# Fitting a helical minibinder to a Mug135-like domain

How does a small, highly charged protein cover a greasy surface that has charges of its own? That is the problem posed by the Mug135-like C-terminal domain-containing protein from Mycena. Its site is a largely helical stripe of aromatic and aliphatic side chains, bordered by polar ones. Our binder has 90 residues and two long helices.

Target: MSQVPPPWFQAWDQNSFQPLVAKVDTLAARMENGHRATGHQFPFAIVPFRDGSDPTAAPHALPALHTTDDIRQLTEAQSTQYCTNYGIVQQGDLVNRRRLIARHIGYARAL

Starting binder: NEEEEEEEEEEIEEEYEELEEELKDLQKAVDRMHDVPDRRIEKLTSNPDSSPSEEERFFRKMSKTVEKKQKALKRIEKKEEKAEKKERRA

The predicted pose of the binder on its target:
């Protein structure tokens, strides 16, 4: 027998609880990445987008950002998608967008 | 002044350690919230005697709990932002 949660639970889950989970997971991943230097020895954890989705999974299918080299290899289109989904106000050129993305995922040093 | 720079760096590291502890506590609390609704919903939906007022009370309690955790998260986010700005300046 299948169990379907009441409508108020589904609304609470989707509109209140899951957004909280996404924000907590995002902050946790960013802080972990701050301890991983360039990511070459300990790969950066994937930082979810604001809606909780995985940047590397469909439909985004963006390259994983495990090291600073991965960030440096982002193309114009990929960097734009990362900035849009992270809520980063795009400023300047590709180099600056990569720098802003790195900072967002926890790499606060110069790229 | 090297001595002042070293002290500031130590303060920043302590702030990050405190933030990480606070964040881990929040993650645990949020994880427990994930488990509690599933069990309670099973009880409420499997019990024909349960009343709508019991469901409404549970919903309000869960909504208040989310609000408390959102406040805790915002406080942590503000502390992390301040720590990041200190690290950038140092």
């Amino acid at each position: 027998m299948s169990q379907v949660p009441p409508p108020w639970f589904q609304a609470w889950d989707q509109n209140s609880f899951q957004p909280l989970v996404a924000k907590v997971d995002t902050l946790a991943a960013r802080m972990e990445n701050g301890h991983r230097a360039t990511g070459h020895q300990f790969p950066f954890a994937i930082v979810p987008f604001r809606d909780g989705s995985d940047p590397t999974a469909a439909p985004h299918a963006l390259p994983a950002l495990h090291t600073t080299d991965d960030i440096r290899q982002l193309t114009e289109a990929q960097s734009t998608q990362y900035c849009t989904n992270y809520g980063i106000v795009q400023q300047g050129d590709l180099v600056n967008r990569r720098r802003l993305i790195a900072r967002h995922i926890g790499y606060a040093r110069a790229l | 002044n090297e001595e002042e720079e070293e002290e500031e760096e130590e303060e920043i590291e302590e702030e990050y350690e405190e933030l990480e502890e606070e964040l881990k506590d929040l993650q645990k609390a949020v994880d427990r919230m994930h488990d509690v609704p599933d069990r309670r919903i099973e009880k409420l939906t499997s019990n024909p005697d349960s009343s709508p007022s019991e469901e409404e009370r549970f919903f309000r309690k869960m909504s208040k709990t989310v609000e408390k955790k959102q406040k805790a998260l915002k406080r942590i986010e503000k502390k992390e932002e301040k720590a990041e700005k200190k690290e950038r300046r140092a």

All structures and binding effects here are computed rather than measured, and they may be mistaken. Each trial makes two replacements in the binder and is compared with the reference, the best design so far.

## The middle of the helical face

Does p.Glu20Lys/p.Leu23Lys leave the target bound more firmly than the starting design does? No, far less firmly, by prediction. In the binder's first helix, Glu20 hydrogen-bonds to target His35, and Leu23 lies against target Leu27, Ala28 and Met31. Two positive charges may suit this patch poorly, but the variant cannot be placed reliably, so its contacts are unknown.

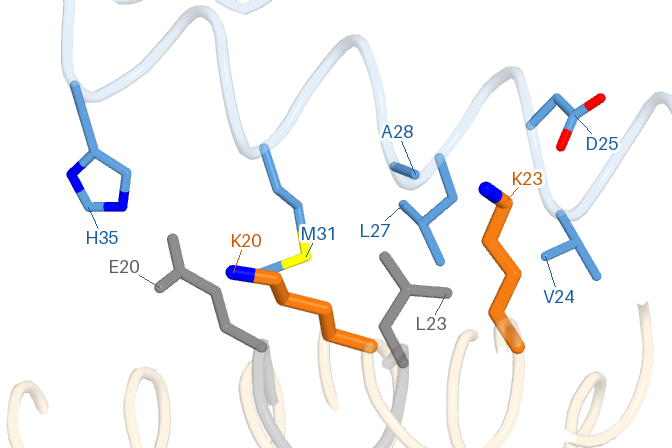
The p.Glu20Lys/p.Leu23Lys variant is laid onto the earlier pose near target Leu27, Met31 and His35, with old side chains gray, new ones orange and target residues blue. Dashes in these pictures mark polar contacts in a single prediction; the text goes by what most predictions agree on, which may be fewer bonds.

Could p.Gln27Tyr/p.Met62Leu weaken the interaction? Yes, it likely weakens it greatly. Tyr27 keeps glutamine's contact with target Val24, adds Ala28 and hydrogen-bonds to Asp25. On the second helix, Leu62 adds target Phe9 to methionine's Trp12. Yet binder Val66 loses target Phe17, and binder Leu73 loses target Val24. The local gains may come at the expense of the overall fit.

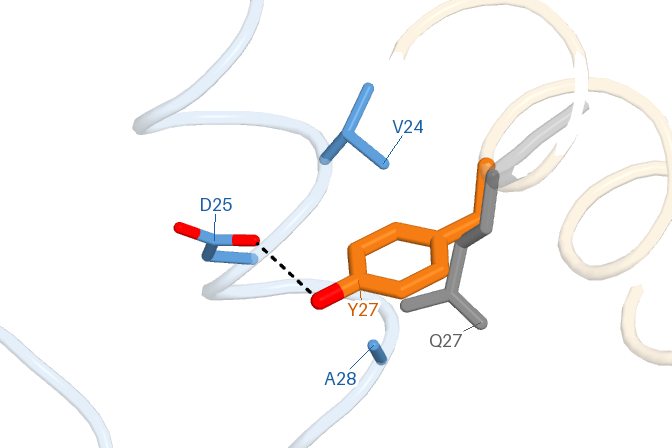
Replacement p.Gln27Tyr is shown with target Val24, Asp25 and Ala28.

Does p.Tyr16Lys/p.Leu23Ile impair binding? Yes, predicted binding is severely impaired. Binder Tyr16 only grazes target Met31, while Leu23 sits on the Leu27, Ala28 and Met31 patch. Isoleucine branches nearer the backbone and may fit differently, but without a dependable model of the complex we cannot blame either replacement.

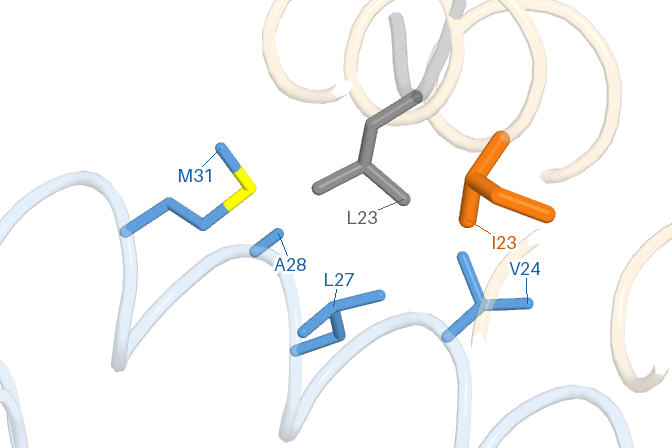
Replacement p.Leu23Ile is laid onto the earlier pose beside target Val24, Leu27, Ala28 and Met31.

## The ends of the interface and their neighbours

Does binding rise after p.Glu20Asp/p.Glu84Gln? Yes, it is predicted to rise. The shorter Asp20 only brushes target Met31 and His35 in this model. Glu84 hardly reached target Arg103, whereas Gln84 hydrogen-bonds to its backbone and rests against Ala108. An amide can donate a hydrogen bond, as a carboxylate cannot, which may help here. Binder Met62 also gains a backbone hydrogen bond to target Trp12. Both replacements enter the reference.

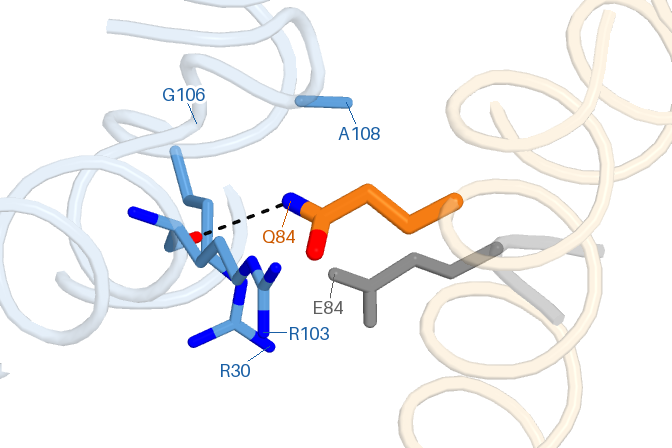
Replacement p.Glu84Gln is shown with target Arg30, Arg103, Gly106 and Ala108.

Is p.Glu55Tyr/p.Glu87Asp harmful or helpful? Very harmful, the prediction suggests. Tyr55 touches target Pro6 and Trp8 but gives up glutamate's hydrogen bond to Trp8. Asp87 keeps the salt bridge to target Arg109 but no longer lies along it or Ala108. The backbone hydrogen bonds involving binder Met62 and Gln84 also vanish, so both ends seem to loosen.

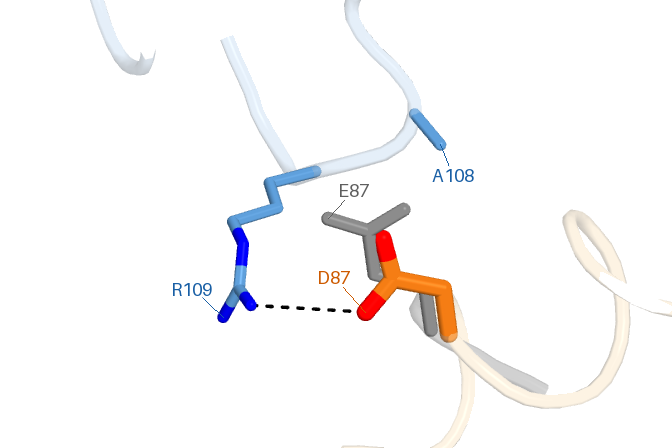
Replacement p.Glu87Asp is shown with target Ala108 and Arg109.

Would p.Leu23Gln/p.Ala90Arg hold the target more firmly than the reference does? No, about as firmly, by prediction. Gln23 meets target Leu27, Ala28 and Met31 just as leucine does, so this position seems to tolerate a polar tip. Arg90 replaces an alanine with no lasting contact and brings positive charge near target Arg109, without an evident net cost. The reference stays.

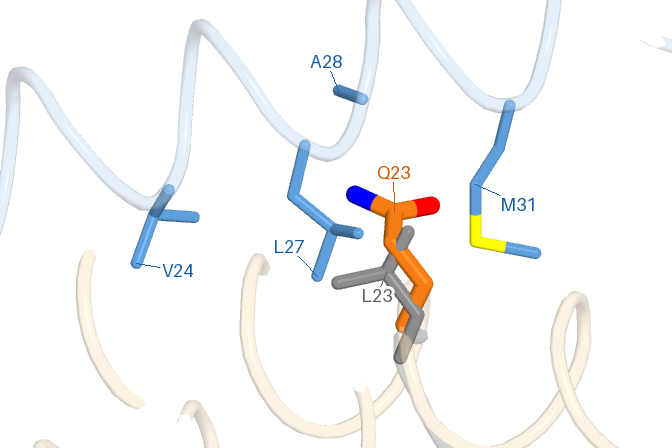
Replacement p.Leu23Gln is shown with target Val24, Leu27, Ala28 and Met31.

Could p.Glu42Leu/p.Glu55Arg weaken the interaction? Yes, it likely does. Binder position 42 merely skims the target's N-terminus with either side chain. Arg55 still leans on target Trp8, but the hydrogen bond is gone. Tryptophan's ring NH needs an acceptor, which glutamate offers and the arginine side chain does not, a plausible reason for the decline.

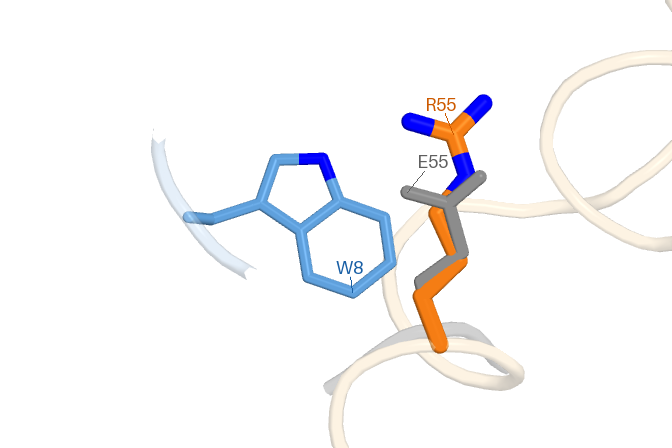
Replacement p.Glu55Arg is shown with target Trp8.

Does p.Glu55Val/p.Gln70Tyr impair binding? Yes, heavily, in the prediction. Val55 trades target Trp8 for Pro6. Tyr70 does much more than the glutamine it replaces, touching target Ser16, Leu20 and Lys23 and hydrogen-bonding to the backbone of Ser16 and Leu20. Every variant that drops the Glu55 bond to Trp8 has now fared worse, which suggests it matters, though each carries a second replacement.

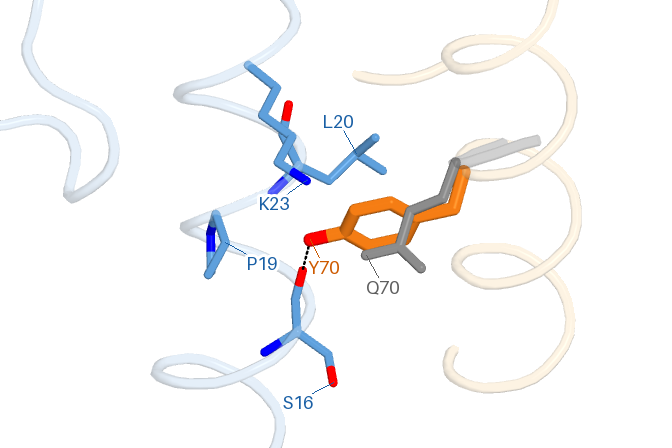
Replacement p.Gln70Tyr is shown with target Ser16, Pro19, Leu20 and Lys23.

## Along the hydrophobic stripe

Does binding rise after p.Leu23Arg/p.Ile41Val? No, it is predicted to stay flat, and the reference stands. Arg23 keeps leucine's contacts with target Leu27, Ala28 and Met31, presumably through its long stem. The smaller Val41 retains target Pro6 and Phe9 but loses Trp8. Positive charge at position 23 is therefore unlikely, by itself, to explain the earlier lysine result.

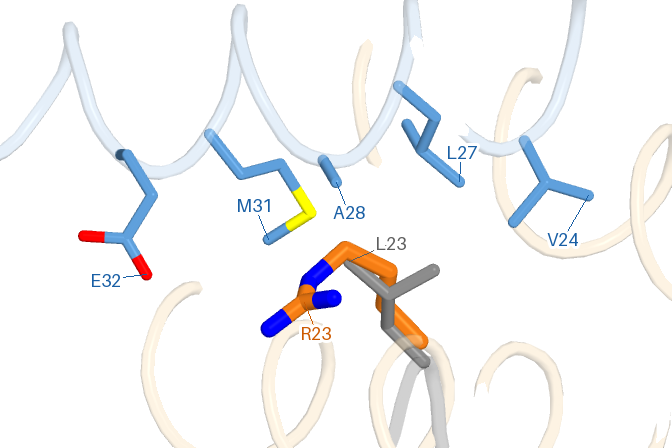
Replacement p.Leu23Arg is shown with target Val24, Leu27, Ala28, Met31 and Glu32.

Is p.Gln27Phe/p.Leu73Trp harmful or helpful? Strongly harmful to predicted binding, apparently. In the reference, binder Gln27 just skirts target Val24 and Ala28, while binder Leu73 nestles among target Lys23, Val24 and Leu27. Two large rings may crowd this stretch, but no trustworthy arrangement emerges to confirm that.

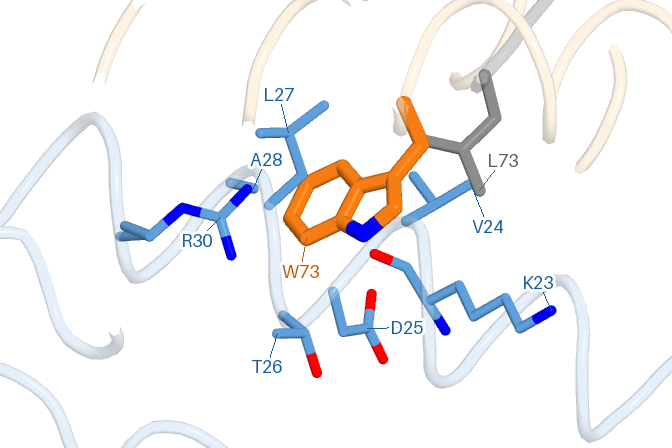
Replacement p.Leu73Trp is laid onto the earlier pose near target Lys23, Val24 and Leu27.

Does p.Leu44Tyr/p.Leu73Lys leave the target more firmly bound than the reference does? No, far less firmly, we would expect. Binder Leu44 scarcely reaches target Trp8, whereas position 73 is well engaged, and lysine there could bring charge against target Val24 and Leu27, beside Lys23. The complex is again too uncertain to read. Both pairs that alter Leu73 fare badly, hinting that leucine's size and hydrophobicity matter.

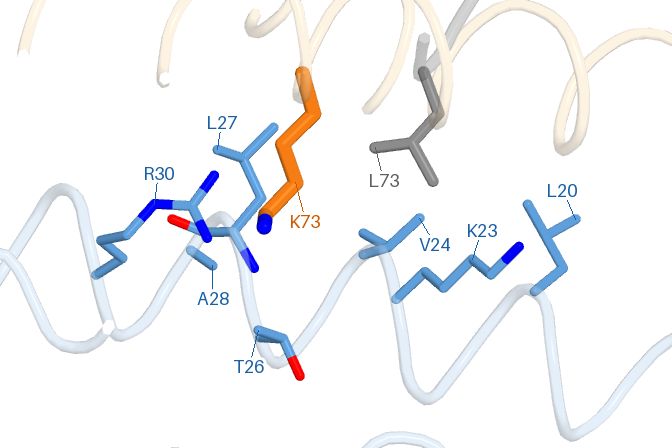
Replacement p.Leu73Lys is laid onto the earlier pose near target Leu20, Lys23, Val24 and Leu27.

Could p.Pro37Lys/p.Glu80Phe weaken the interaction? Unlikely; it should strengthen it. Lys37 keeps proline's contacts with target Phe9 and Trp12, adds Phe17 and forms a salt bridge with Asp13. Its stem suits the rings and its tip suits the acid, and removing proline may also relax the helix. Phe80 surrenders glutamate's salt bridge to target Arg30 and its contact with Leu27, but still covers Arg30 and Met31. Binder Arg40 and Phe58 newly reach target Phe9, although a few contacts elsewhere lapse. The pair shares the credit and joins the reference.

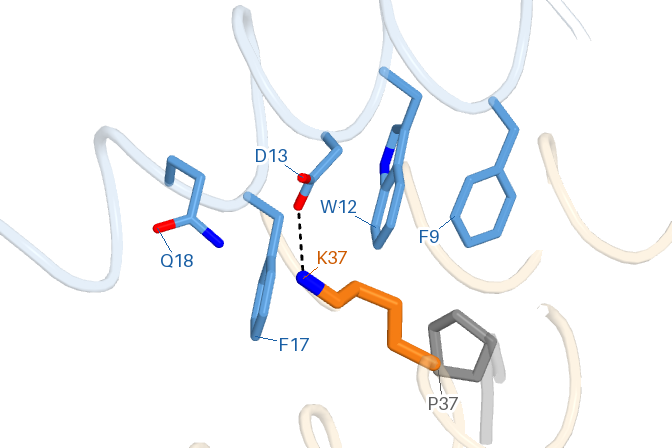
Replacement p.Pro37Lys is shown with target Phe9, Trp12, Asp13, Phe17 and Gln18.

Does p.Val66Met/p.Arg88Glu impair binding? No, predicted binding is left intact, and the reference is unchanged. Met66 meets the same target residues as valine: Trp12, Ser16, Phe17 and Leu20. Glu88 swaps a like-charge encounter with target Arg103 for salt bridges to Arg99 and Arg103. Why no gain? Perhaps exposed bridges are worth little, or they are offset by binder Gln84 losing its hydrogen bond to the backbone of target Gly106.

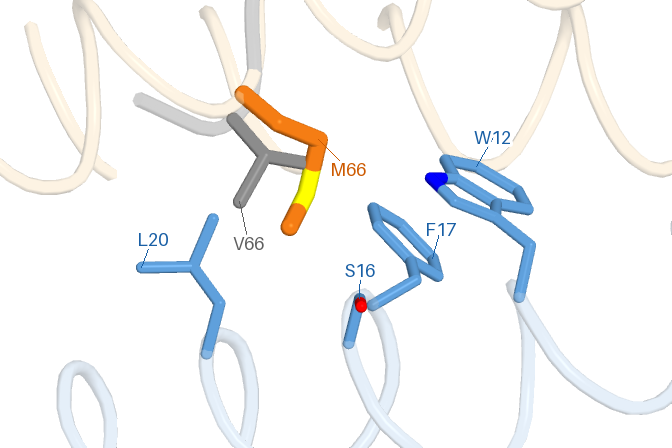
Replacement p.Val66Met is shown with target Trp12, Ser16, Phe17 and Leu20.

## The tryptophans and the binder's turn

Does binding rise after p.Ser50Leu/p.Phe59Arg? No, it stays level in the prediction. Binder position 50, in the connecting loop, has no lasting target contact either way. Phe59 touches target Trp8 and Trp12, while Arg59 keeps only Trp8. Binder Met62 gains contacts with target Trp8 and Phe9 as binder Phe58 loses them, which may even things out.

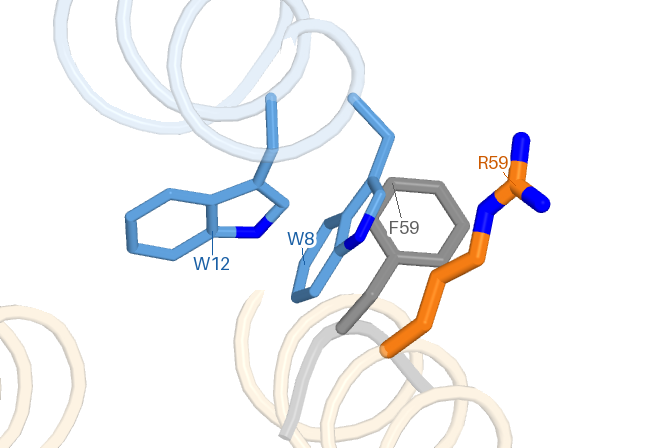
Replacement p.Phe59Arg is shown with target Trp8 and Trp12.

Is p.Pro48Gly/p.Lys85Glu harmful or helpful? Neither, as far as the prediction goes. Glycine should make the binder's loop more flexible, and glutamate reverses a charge on its second helix, but neither position engages the target consistently before or after.

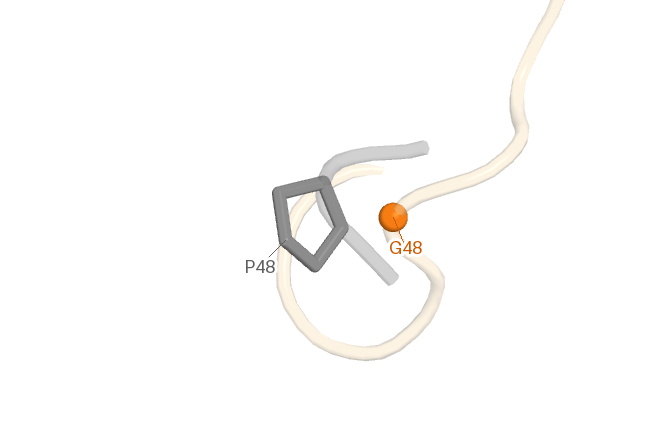
Replacement p.Pro48Gly is shown, with no target residue near enough to draw.

Would p.Lys43Thr/p.Phe59Arg grip the target more firmly than the reference does? No, just about as firmly, by prediction. Binder position 43 stays out of the interface, and Arg59 again keeps target Trp8 while losing Trp12. With so quiet a partner, this suggests that the ring at position 59 is dispensable.

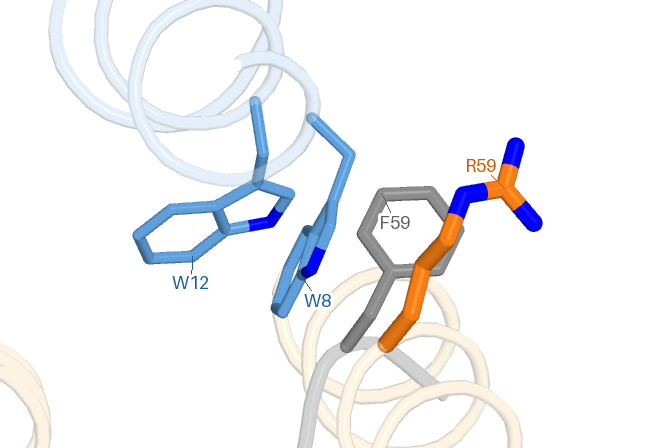
Replacement p.Phe59Arg, here paired with p.Lys43Thr, is shown beside target Trp8 and Trp12.

Could p.Leu44Val/p.Phe59Arg weaken the interaction? Unlikely; it should stay similar. In the reference, binder Leu44 touches target Pro6 and Phe9, and the shorter valine reaches only Pro6. Arg59 behaves as before. Binder Glu55 loses its close packing against target Trp8, but not its hydrogen bond. This edge appears to tolerate trimming, and the reference stays.

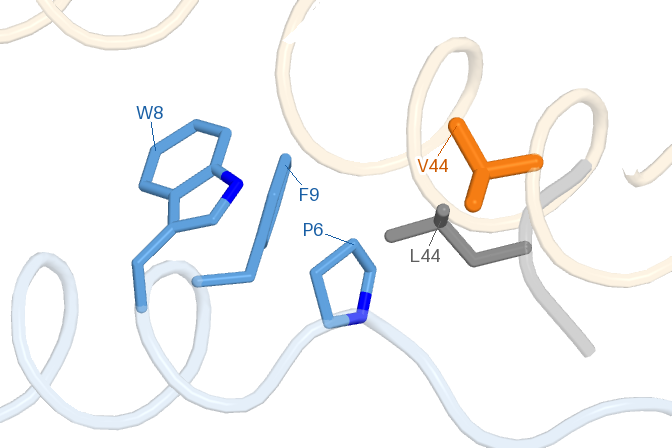
Replacement p.Leu44Val is shown with target Pro6, Trp8 and Phe9.

## What this target wants

The best design carries p.Glu20Asp/p.Pro37Lys/p.Glu80Phe/p.Glu84Gln. It is predicted to bind far better than the start, with a confidently modelled interface.

Final binder: NEEEEEEEEEEIEEEYEELDEELKDLQKAVDRMHDVKDRRIEKLTSNPDSSPSEEERFFRKMSKTVEKKQKALKRIEKKFEKAQKKERRA

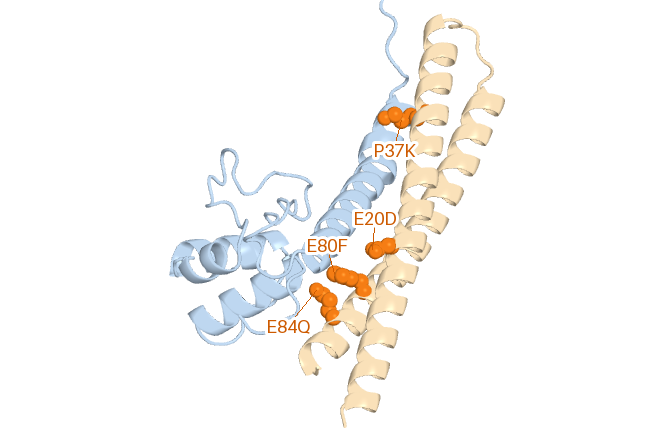
The whole final complex shows the target in pale blue, the binder in pale orange and the side chains that differ from the start as orange spheres.

The predictions favor a hydrophobic core: binder Val30, Met33, Phe58, Met62 and Val66 over the target's aromatic rings and Leu20, and binder Leu73 and Phe80 along the stretch from target Lys23 to Met31.

Around it they favor matched polar groups. Binder Glu55 accepts a hydrogen bond from target Trp8, Lys37 pairs with target Asp13, Gln84 bonds to the target's loop backbone, and Glu87 pairs with target Arg109. In the final model, binder Asp20 hydrogen-bonds to target His35, and binder Glu77 and Glu81 bridge to target Arg30. Binder positions 23 and 59 accept arginine, and the loop tolerates the changes tried.

With the caution that every replacement is tested in a pair, the predictions argue against removing Glu55, putting bulk or charge at binder position 73, or placing an aromatic ring at binder position 27. They also argue against trusting a new contact that comes at the cost of the existing fit.